Nanobody variants against an MxaD family protein

Target, an MxaD family protein from Gammaproteobacteria: MKKIRIEKQIKCSADSLWELFADVTRSDWVPFANEIVLENNVRTFKMDGVGEIKEKIIEKDQANKSLTYSVIKSPAPLNHHLAKVTVLEDNNFSKLVWTSEVEPDEFEKLISDGMKSSIEMIKKILE

Starting nanobody, numbered sequentially: QVQLQESGGGLVQAGGSLRLSCAASGSDIRSDNVGWYRQAPGKQRELVAAIVLDGMLIYANSVKGRFTISRDNAANTVYLQMNSLKPEDTAVYYCNVEVVKKRDGKRRYWGQGTQVTVSS

Computed backbone of the complex, before any changes:
Amino acid sequence: MKKIRIEKQIKCSADSLWELFADVTRSDWVPFANEIVLENNVRTFKMDGVGEIKEKIIEKDQANKSLTYSVIKSPAPLNHHLAKVTVLEDNNFSKLVWTSEVEPDEFEKLISDGMKSSIEMIKKILE
Amino acid sequence: QVQLQESGGGLVQAGGSLRLSCAASGSDIRSDNVGWYRQAPGKQRELVAAIVLDGMLIYANSVKGRFTISRDNAANTVYLQMNSLKPEDTAVYYCNVEVVKKRDGKRRYWGQGTQVTVSS
């Protein structure tokens, strides 16, 4: 198992950053992803050239601005994935804390690169 | 609104090189996600290489070290330099631009494709 932790300041309010994540079907910030459909706390989307991905929404904590989710189906044969987004206030801006656990270890770079690409998109949309 | 025109495809022997171009018109693509996809007969379309916004480069494992994506913002053009070509690189190559605007959502634009044929 590999653990990933990314912390980044986003130059927007914590409420704006949280709103982006709390809307679990919002896909504009995910590069190359198509529309996201939510059914029974599972969001499903396709990524061009990759295939279908299903993610279970495990917990959405509005008070603490955190979202916990897991990839349960993907073209990459993951044995385990668990991710958490936490939005913190950082003066007039916000701090994104994004963690993932991934198995097998060989998929660490794939997951980490996707998270970093999404952060750049988030900054373009919100800053 | 964005029109994409690929060029530079053709027939080349294995081990050779080609440079694909994708000229964009109708809109400036400088701050957009750009990519090259390919589709071989009987296969699904696959991402080959992409630039996320201004910086992050993504390559399919099958082309890493051989292909290079780049963008010339002054020419509003995306390139794919393909070196050490193999017969399995034979496909129609498509240019893609993914435009994201605040509140407007995400739009995708495709070119009509250019054929690359690599002979053994």
């Amino acid at each position: 198992m590999k653990k990933i932790r990314i912390e980044k300041q986003i130059k927007c309010s914590a409420d704006s950053l949280w709103e982006l994540f709390a809307d679990v079907t919002r896909s504009d910030w995910v590069p190359f992803a198509n529309e996201i459909v939510l059914e029974n706390n599972v969001r499903t989307f396709k990524m061009d050239g990759v295939g279908e991905i299903k993610e279970k929404i495990i917990e959405k904590d509005q008070a603490n601005k955190s979202l916990t989710y897991s990839v349960i189906k993907s073209p990459a044969p993951l044995n385990h994935h668990l991710a958490k987004v936490t939005v913190l206030e950082d003066n007039n801006f916000s701090k994104l804390v994004w963690t993932s656990e991934v198995e097998p270890d060989e998929f660490e770079k794939l997951i980490s690169d996707g998270m970093k690409s999404s952060i750049e998109m988030i900054k373009k949309i919100l800053e | 609104q964005v029109q994409l025109q690929e060029s530079g495809g053709g027939l080349v022997q294995a081990g050779g090189s080609l440079r694909l171009s994708c000229a964009a018109s109708g809109s400036d693509i400088r701050s957009d996600n750009v990519g090259w996809y390919r589709q071989a007969p009987g296969k699904q379309r696959e991402l080959v290489a992409a630039i996320v916004l201004d910086g992050m480069l993504i390559y399919a494992n099958s082309v890493k070290g051989r292909f290079t994506i780049s963008r010339d913002n002054a020419a509003n053009t995306v390139y794919l330099q393909m070196n050490s070509l193999k017969p399995e690189d034979t496909a129609v190559y498509y240019c893609n631009v993914e435009v994201v605007k605040k509140r407007d959502g995400k739009r995708r634009y495709w070119g009509q494709g250019t054929q690359v044929t690599v002979s053994s």

Nothing was measured at the bench, and all structures and binding effects here are a model's predictions.

Variant 1. The starting binder received histidine in place of Asn33 (CDR1) and aspartate in place of Asn96 (CDR3). Asn33 lay against target Phe32, which Asn96 only grazed. The predicted loss was large, and the start remained the running best. No reliable complex emerged, so crowding by histidine or an unwelcome charge beside the aromatic ring could only be suspected.

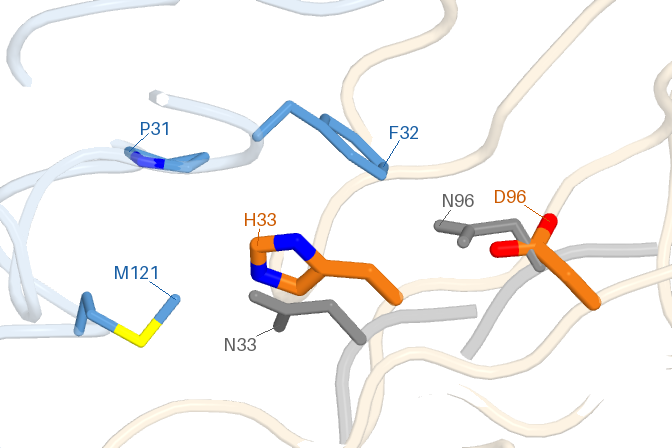
Binder positions 33 and 96, with the old asparagines in gray, the new histidine and aspartate in orange, and target Pro31, Phe32 and Met121 in blue. Each close-up shows one of several predicted models, with close polar atoms joined by dashes; only those that persist from model to model count as bonds in the text.

Variant 2. The binder's CDR2 took isoleucine in place of Val52 and aspartate in place of Met56. Both old residues touched target Ser117, and Val52 also met target Pro31. Predicted binding was about the same, and neither mutation was kept. Ile52 contacted target Pro31 and Phe32, while Asp56 hydrogen-bonded to Ser117, perhaps an even exchange for the packing given up.

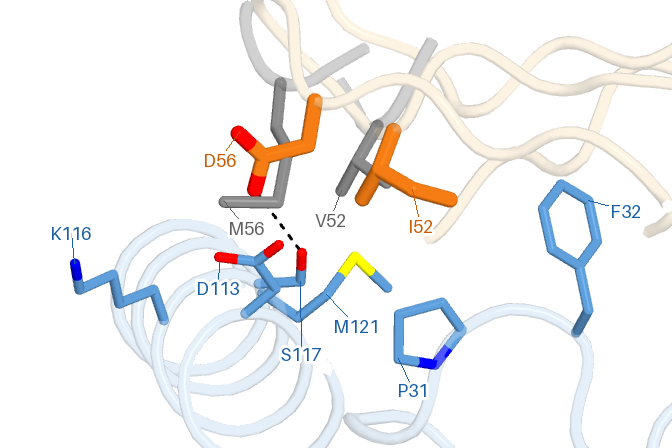
Isoleucine in place of binder Val52 and aspartate in place of Met56, with target Pro31, Phe32 and Ser117.

Variant 3. The binder mutations were histidine in place of Asn33, isoleucine in place of Val34 (CDR1) and proline in place of Val100 (CDR3). Asn33 rested on target Phe32, Val34 brushed it, and Val100 met target Met121 and Ile125. This variant was expected to be a weaker binder and was dropped. Its placement was too uncertain to yield contacts. Histidine may have fitted poorly, or proline may have distorted the loop.

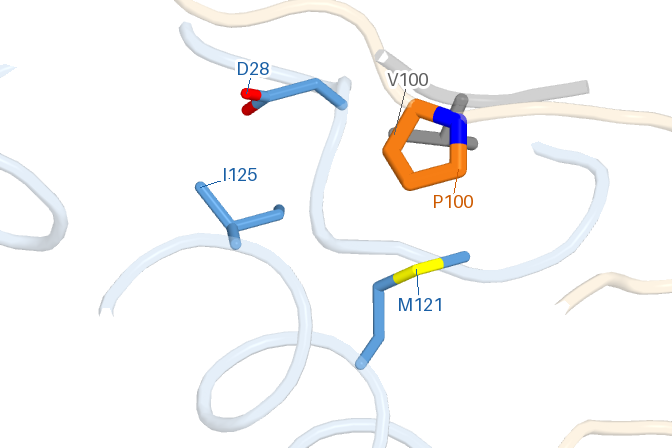
Proline in place of binder Val100, with target Asp28, Met121 and Ile125.

Variant 4. The binder carried leucine in place of Val34 and valine in place of Ala50 (CDR2). Ala50 sat against target Phe32, which Val34 scarcely reached. A predicted gain made this the running best. Binder Val50 kept the Phe32 contact, and Leu34 stayed marginal. Valine may have filled the space beside the ring more fully, or leucine may have adjusted the binder's core, but their effects were not separated.

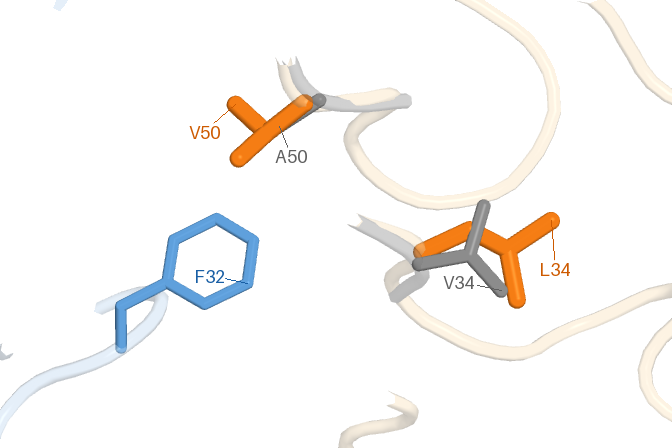
Valine in place of binder Ala50 and leucine in place of Val34, with target Phe32.

Variant 5. Histidine went in place of binder Glu98, a CDR3 residue that lay against target Phe32 and hydrogen-bonded to its backbone. The result was a large predicted loss, so Glu98 stayed. The model could not settle on a bound arrangement. Histidine probably lacked the reach and geometry that let glutamate accept a backbone hydrogen bond.

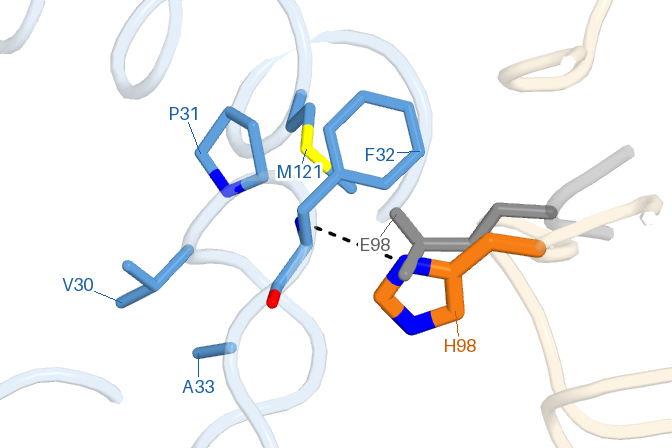
Histidine in place of binder Glu98, with target Val30, Pro31, Phe32, Ala33 and Met121.

Variant 6. The single mutation was methionine in place of binder Ser31 (CDR1), whose backbone hydrogen-bonded to target Lys124. Expected binding was essentially unchanged, and the running best stood. Met31 made no lasting target contact, but neighboring binder Asp32 came to lie against Lys124, possibly compensating.

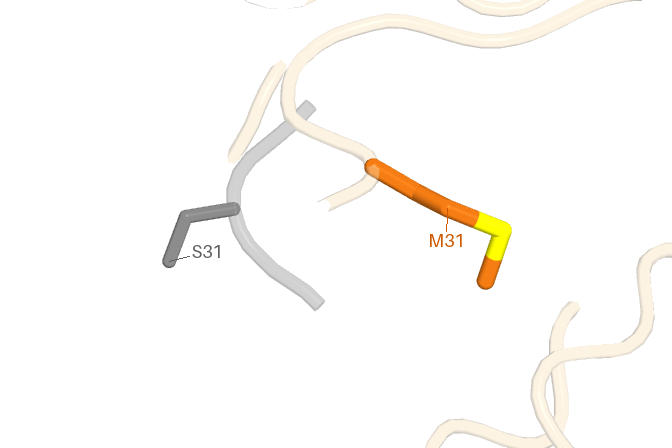
Methionine in place of binder Ser31, with the old binder overlaid on the new pose and no target residue near enough to draw.

Variant 7. The binder took arginine in place of Asn33, serine in place of Asn96 and tyrosine in place of Gly105 (CDR3). Asn33 contacted target Phe32, Asn96 skimmed it, and Gly105 had no consistent partner. The variant was expected to be a much weaker binder and was discarded. With no trustworthy complex, the cause stayed open, although a long, charged arginine could plausibly have crowded Phe32.

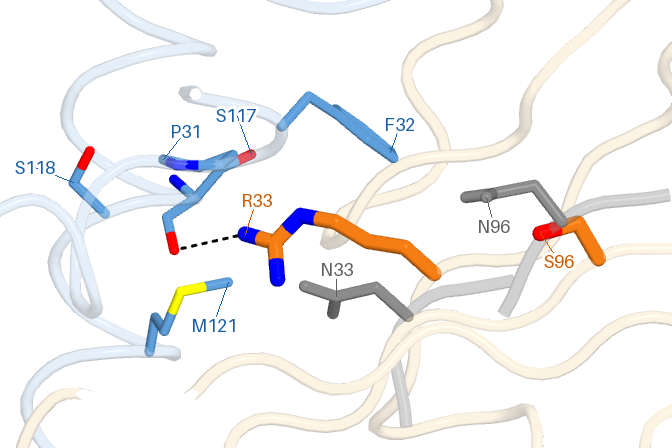
Arginine in place of binder Asn33 and serine in place of Asn96, with target Pro31, Phe32, Ser117, Ser118 and Met121.

Variant 8. The binder received alanine in place of Val52 and, in CDR3, asparagine in place of Arg103 and glutamate in place of Asp104. Val52 touched target Ser117 in the running best, while the other two had no stable target contact. The combination was expected to be a stronger binder, and all three mutations were carried forward. Ala52 met target Phe32, Asn103 formed a main-chain hydrogen bond with the backbone of target Ile125, and Glu104 stayed free. Binder Asp54 now hydrogen-bonded to target Ser117 and lay against it and Glu120. Binder Tyr37, Leu53 and Met56 lost contact with target Gly49, Met121 and Lys116, respectively. The smaller alanine may have let CDR2 resettle on the target helix, but no single mutation could be credited.

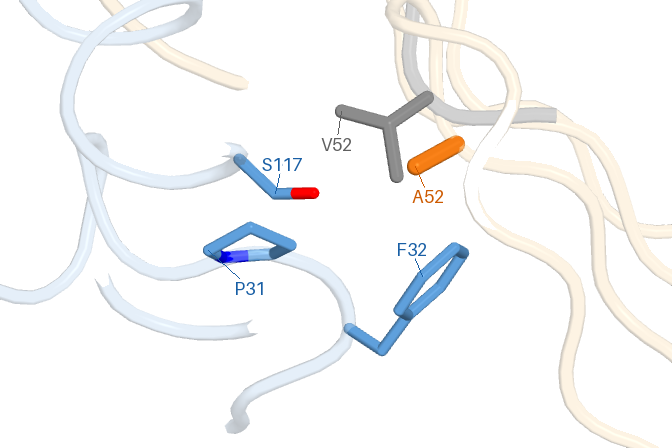
Alanine in place of binder Val52, with target Pro31, Phe32 and Ser117.

Variant 9. Aspartate went in place of binder Ser31, which hydrogen-bonded to target Lys124, and glycine in place of binder Leu53 (CDR2), which leaned on target Glu120. A large predicted loss left the running best unchanged. Asp31 bonded to Lys124 through its backbone, Gly53 had no persistent contact, and binder Asp54 lost Glu120, although binder Lys106 gained a hydrogen bond to the backbone of target Ser27. Removing leucine may have stripped packing from the helix and loosened CDR2, though aspartate could also have contributed.

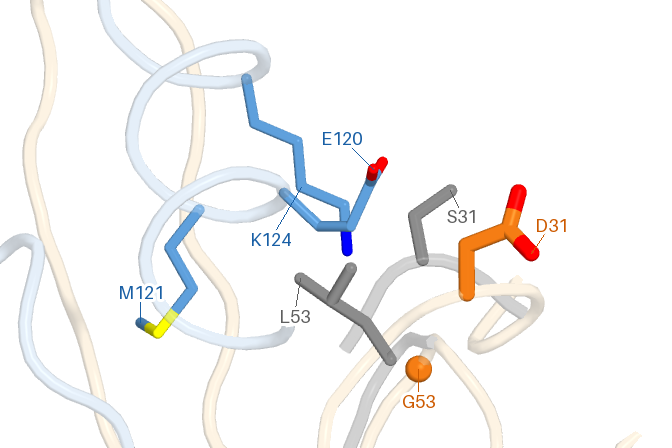
Aspartate in place of binder Ser31 and glycine in place of Leu53, with target Glu120, Met121 and Lys124.

Variant 10. The binder's CDR3 took lysine in place of Arg108, which hydrogen-bonded to target Asn34 and formed a salt bridge with target Asp48. This brought a predicted gain and became the running best. Lys108 kept both interactions, nestled against target Phe32 and Asn34, and hydrogen-bonded to the Phe32 backbone. Binder Leu53 also regained target Met121. Lysine's compact charged tip probably fitted among these partners more easily than arginine's broad guanidinium group.

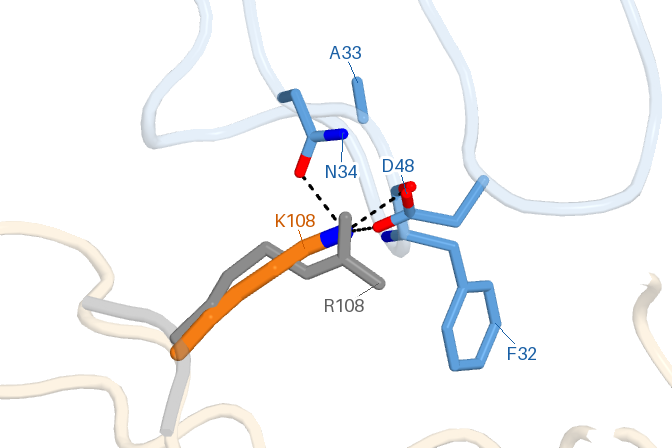
Lysine in place of binder Arg108, with target Phe32, Ala33, Asn34 and Asp48.

Variant 11. Isoleucine went in place of binder Val100, which rested on target Met121, Lys124 and Ile125. Predicted binding held level, and valine was retained. Ile100 touched the same residues, suggesting that this largely nonpolar helix face tolerated an extra carbon without rewarding it.

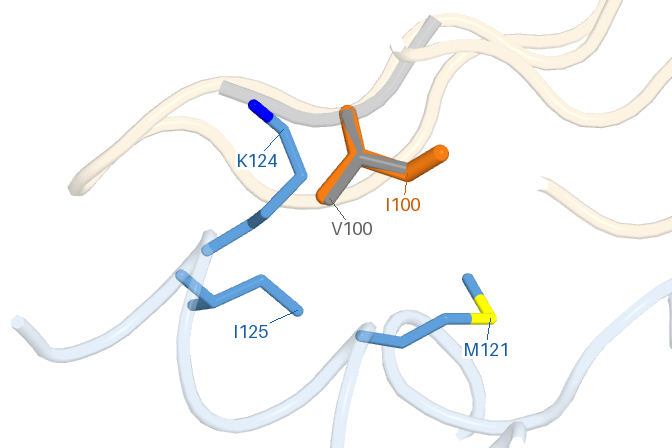
Isoleucine in place of binder Val100, with target Met121, Lys124 and Ile125.

Variant 12. The binder carried valine in place of Ile29 (CDR1), isoleucine in place of Val100 and arginine in place of Lys108. Ile29 had no regular target contact, Val100 met target Met121, Lys124 and Ile125, and Lys108 engaged target Phe32, Asn34 and Asp48. The outcome was a predicted loss, and nothing was kept. Val29 stayed off the target and Ile100 held the helix contacts, but Arg108 retained only the Asp48 salt bridge. In the binder framework, Leu47 traded its backbone bond to target Gly49 and its contact with target Val50 for a contact with Asp48, which Trp110 lost. Arginine was the likeliest cause, given variants 10 and 11.

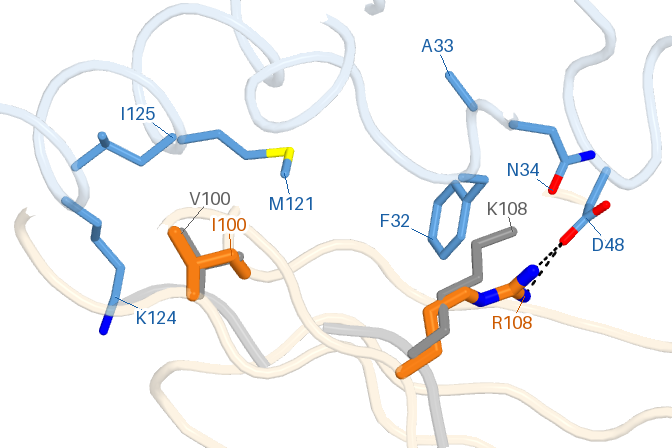
Isoleucine in place of binder Val100 and arginine in place of Lys108, with target Phe32, Asn34, Asp48, Met121, Lys124 and Ile125.

Variant 13. The binder's CDR3 received isoleucine in place of Val100 and arginine in place of both Lys101 and Lys108. Val100 lay on target Met121, Lys124 and Ile125, Lys101 grazed the latter two, and Lys108 held target Phe32, Asn34 and Asp48. Expected to be a weaker binder, the variant was set aside. Ile100 and Arg101 matched the old contacts, whereas Arg108 kept only its salt bridge. Binder Ser31 lost its bond to target Lys124, and binder Lys106 left target Met121. The pattern again pointed to Arg108, without clearing Arg101.

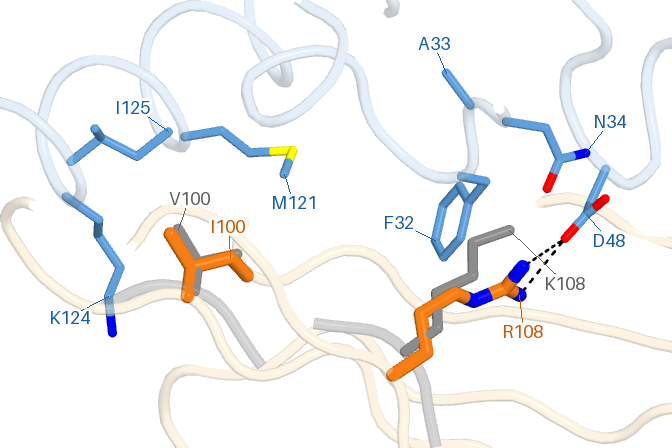
Target Phe32, Asn34, Asp48, Met121, Lys124 and Ile125, shown with isoleucine in place of binder Val100 and arginine in place of Lys108.

Variant 14. Methionine went in place of binder Asn33, which sat against target Phe32. The predicted loss was large, and asparagine stayed. Met33 reached target Pro31, Phe32 and Met121, while binder Tyr37 gained target Gly49 and binder Lys108 bonded to the backbone of target Ala33. However, binder Leu47 lost target Val50, binder Ala52 lost Phe32, and binder Asp54 lost its hydrogen bond to target Ser117. The longer side chain seemed to act as a wedge, gaining contacts at its neighbors' expense.

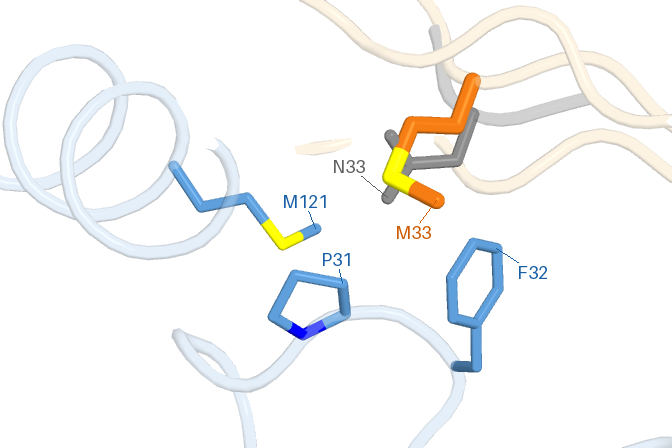
Methionine in place of binder Asn33, with target Pro31, Phe32 and Met121.

Variant 15. The binder took glutamine in place of Val100, which contacted target Met121, Lys124 and Ile125. It was expected to be a far weaker binder and was not adopted. Gln100 kept Met121 and Lys124 but exchanged Ile125 for target Asp28. Target Lys124 lost its bond to binder Ser31 and formed a salt bridge with binder Asp32. Binder Tyr37 hydrogen-bonded to target Asp48, and binder Leu47 met Asp48 while losing its backbone bond to target Gly49 and its contact with target Val50. A flexible polar amide probably suited the nonpolar patch poorly, shifting the wider interface.

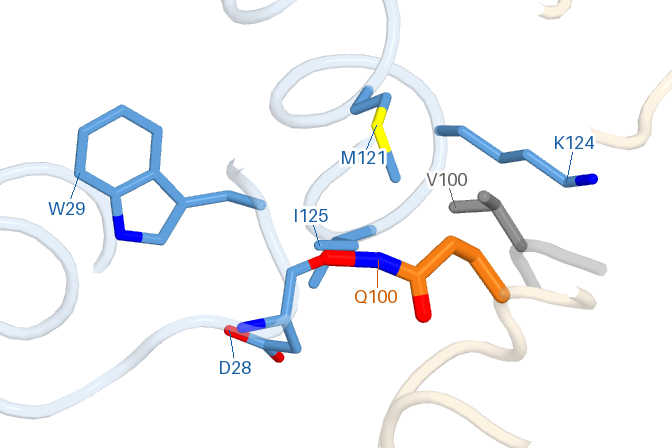
Glutamine in place of binder Val100, with target Asp28, Trp29, Met121, Lys124 and Ile125.

The overall best was variant 10, carrying the binder mutations to Leu34, Val50, Ala52, Asn103, Glu104 and Lys108. Its interface was modelled with confidence, and it was expected to be a much stronger binder than the start.

Final nanobody: QVQLQESGGGLVQAGGSLRLSCAASGSDIRSDNLGWYRQAPGKQRELVAVIALDGMLIYANSVKGRFTISRDNAANTVYLQMNSLKPEDTAVYYCNVEVVKKNEGKRKYWGQGTQVTVSS

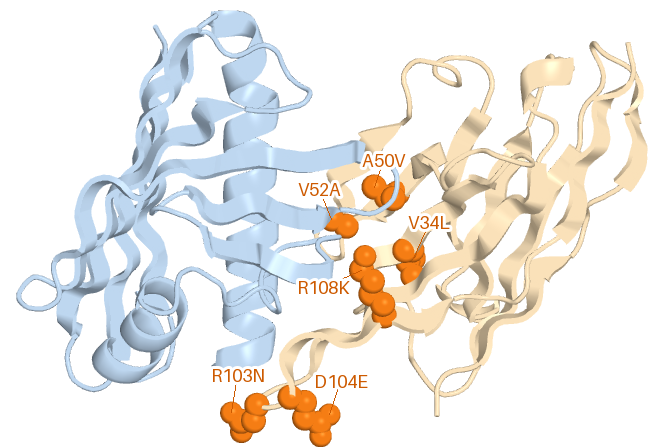
The whole final complex, with the target in pale blue, the binder in pale orange and the side chains that differ from the start as orange spheres.

The predictions favored a binder that enclosed target Phe32 with the modestly sized Asn33, Val50 and Ala52, and hydrogen-bonded to its backbone through Glu98 and Lys108. Lysine outperformed arginine at binder position 108, where it also linked target Asn34 and Asp48. Binder Lys106 bonded to the backbone flanking Phe32, and framework Tyr37, Leu47 and Trp110 covered target Asp48 through Val50.

Along the target helix, the favored binder had a branched nonpolar residue, valine or isoleucine, at position 100 against target Met121 and Ile125. It also had Leu53 against target Glu120 and Met121, Asp54 bonded to target Ser117, and backbone bonds from Lys102 and Asn103 to the helix end. Binder positions 31 and 56 appeared more tolerant. The predictions argued against larger residues at binder position 33, histidine at 98 and glutamine at 100. Glycine at 53, proline at 100 and replacements of Asn96 were also suspect, though tested only alongside other mutations.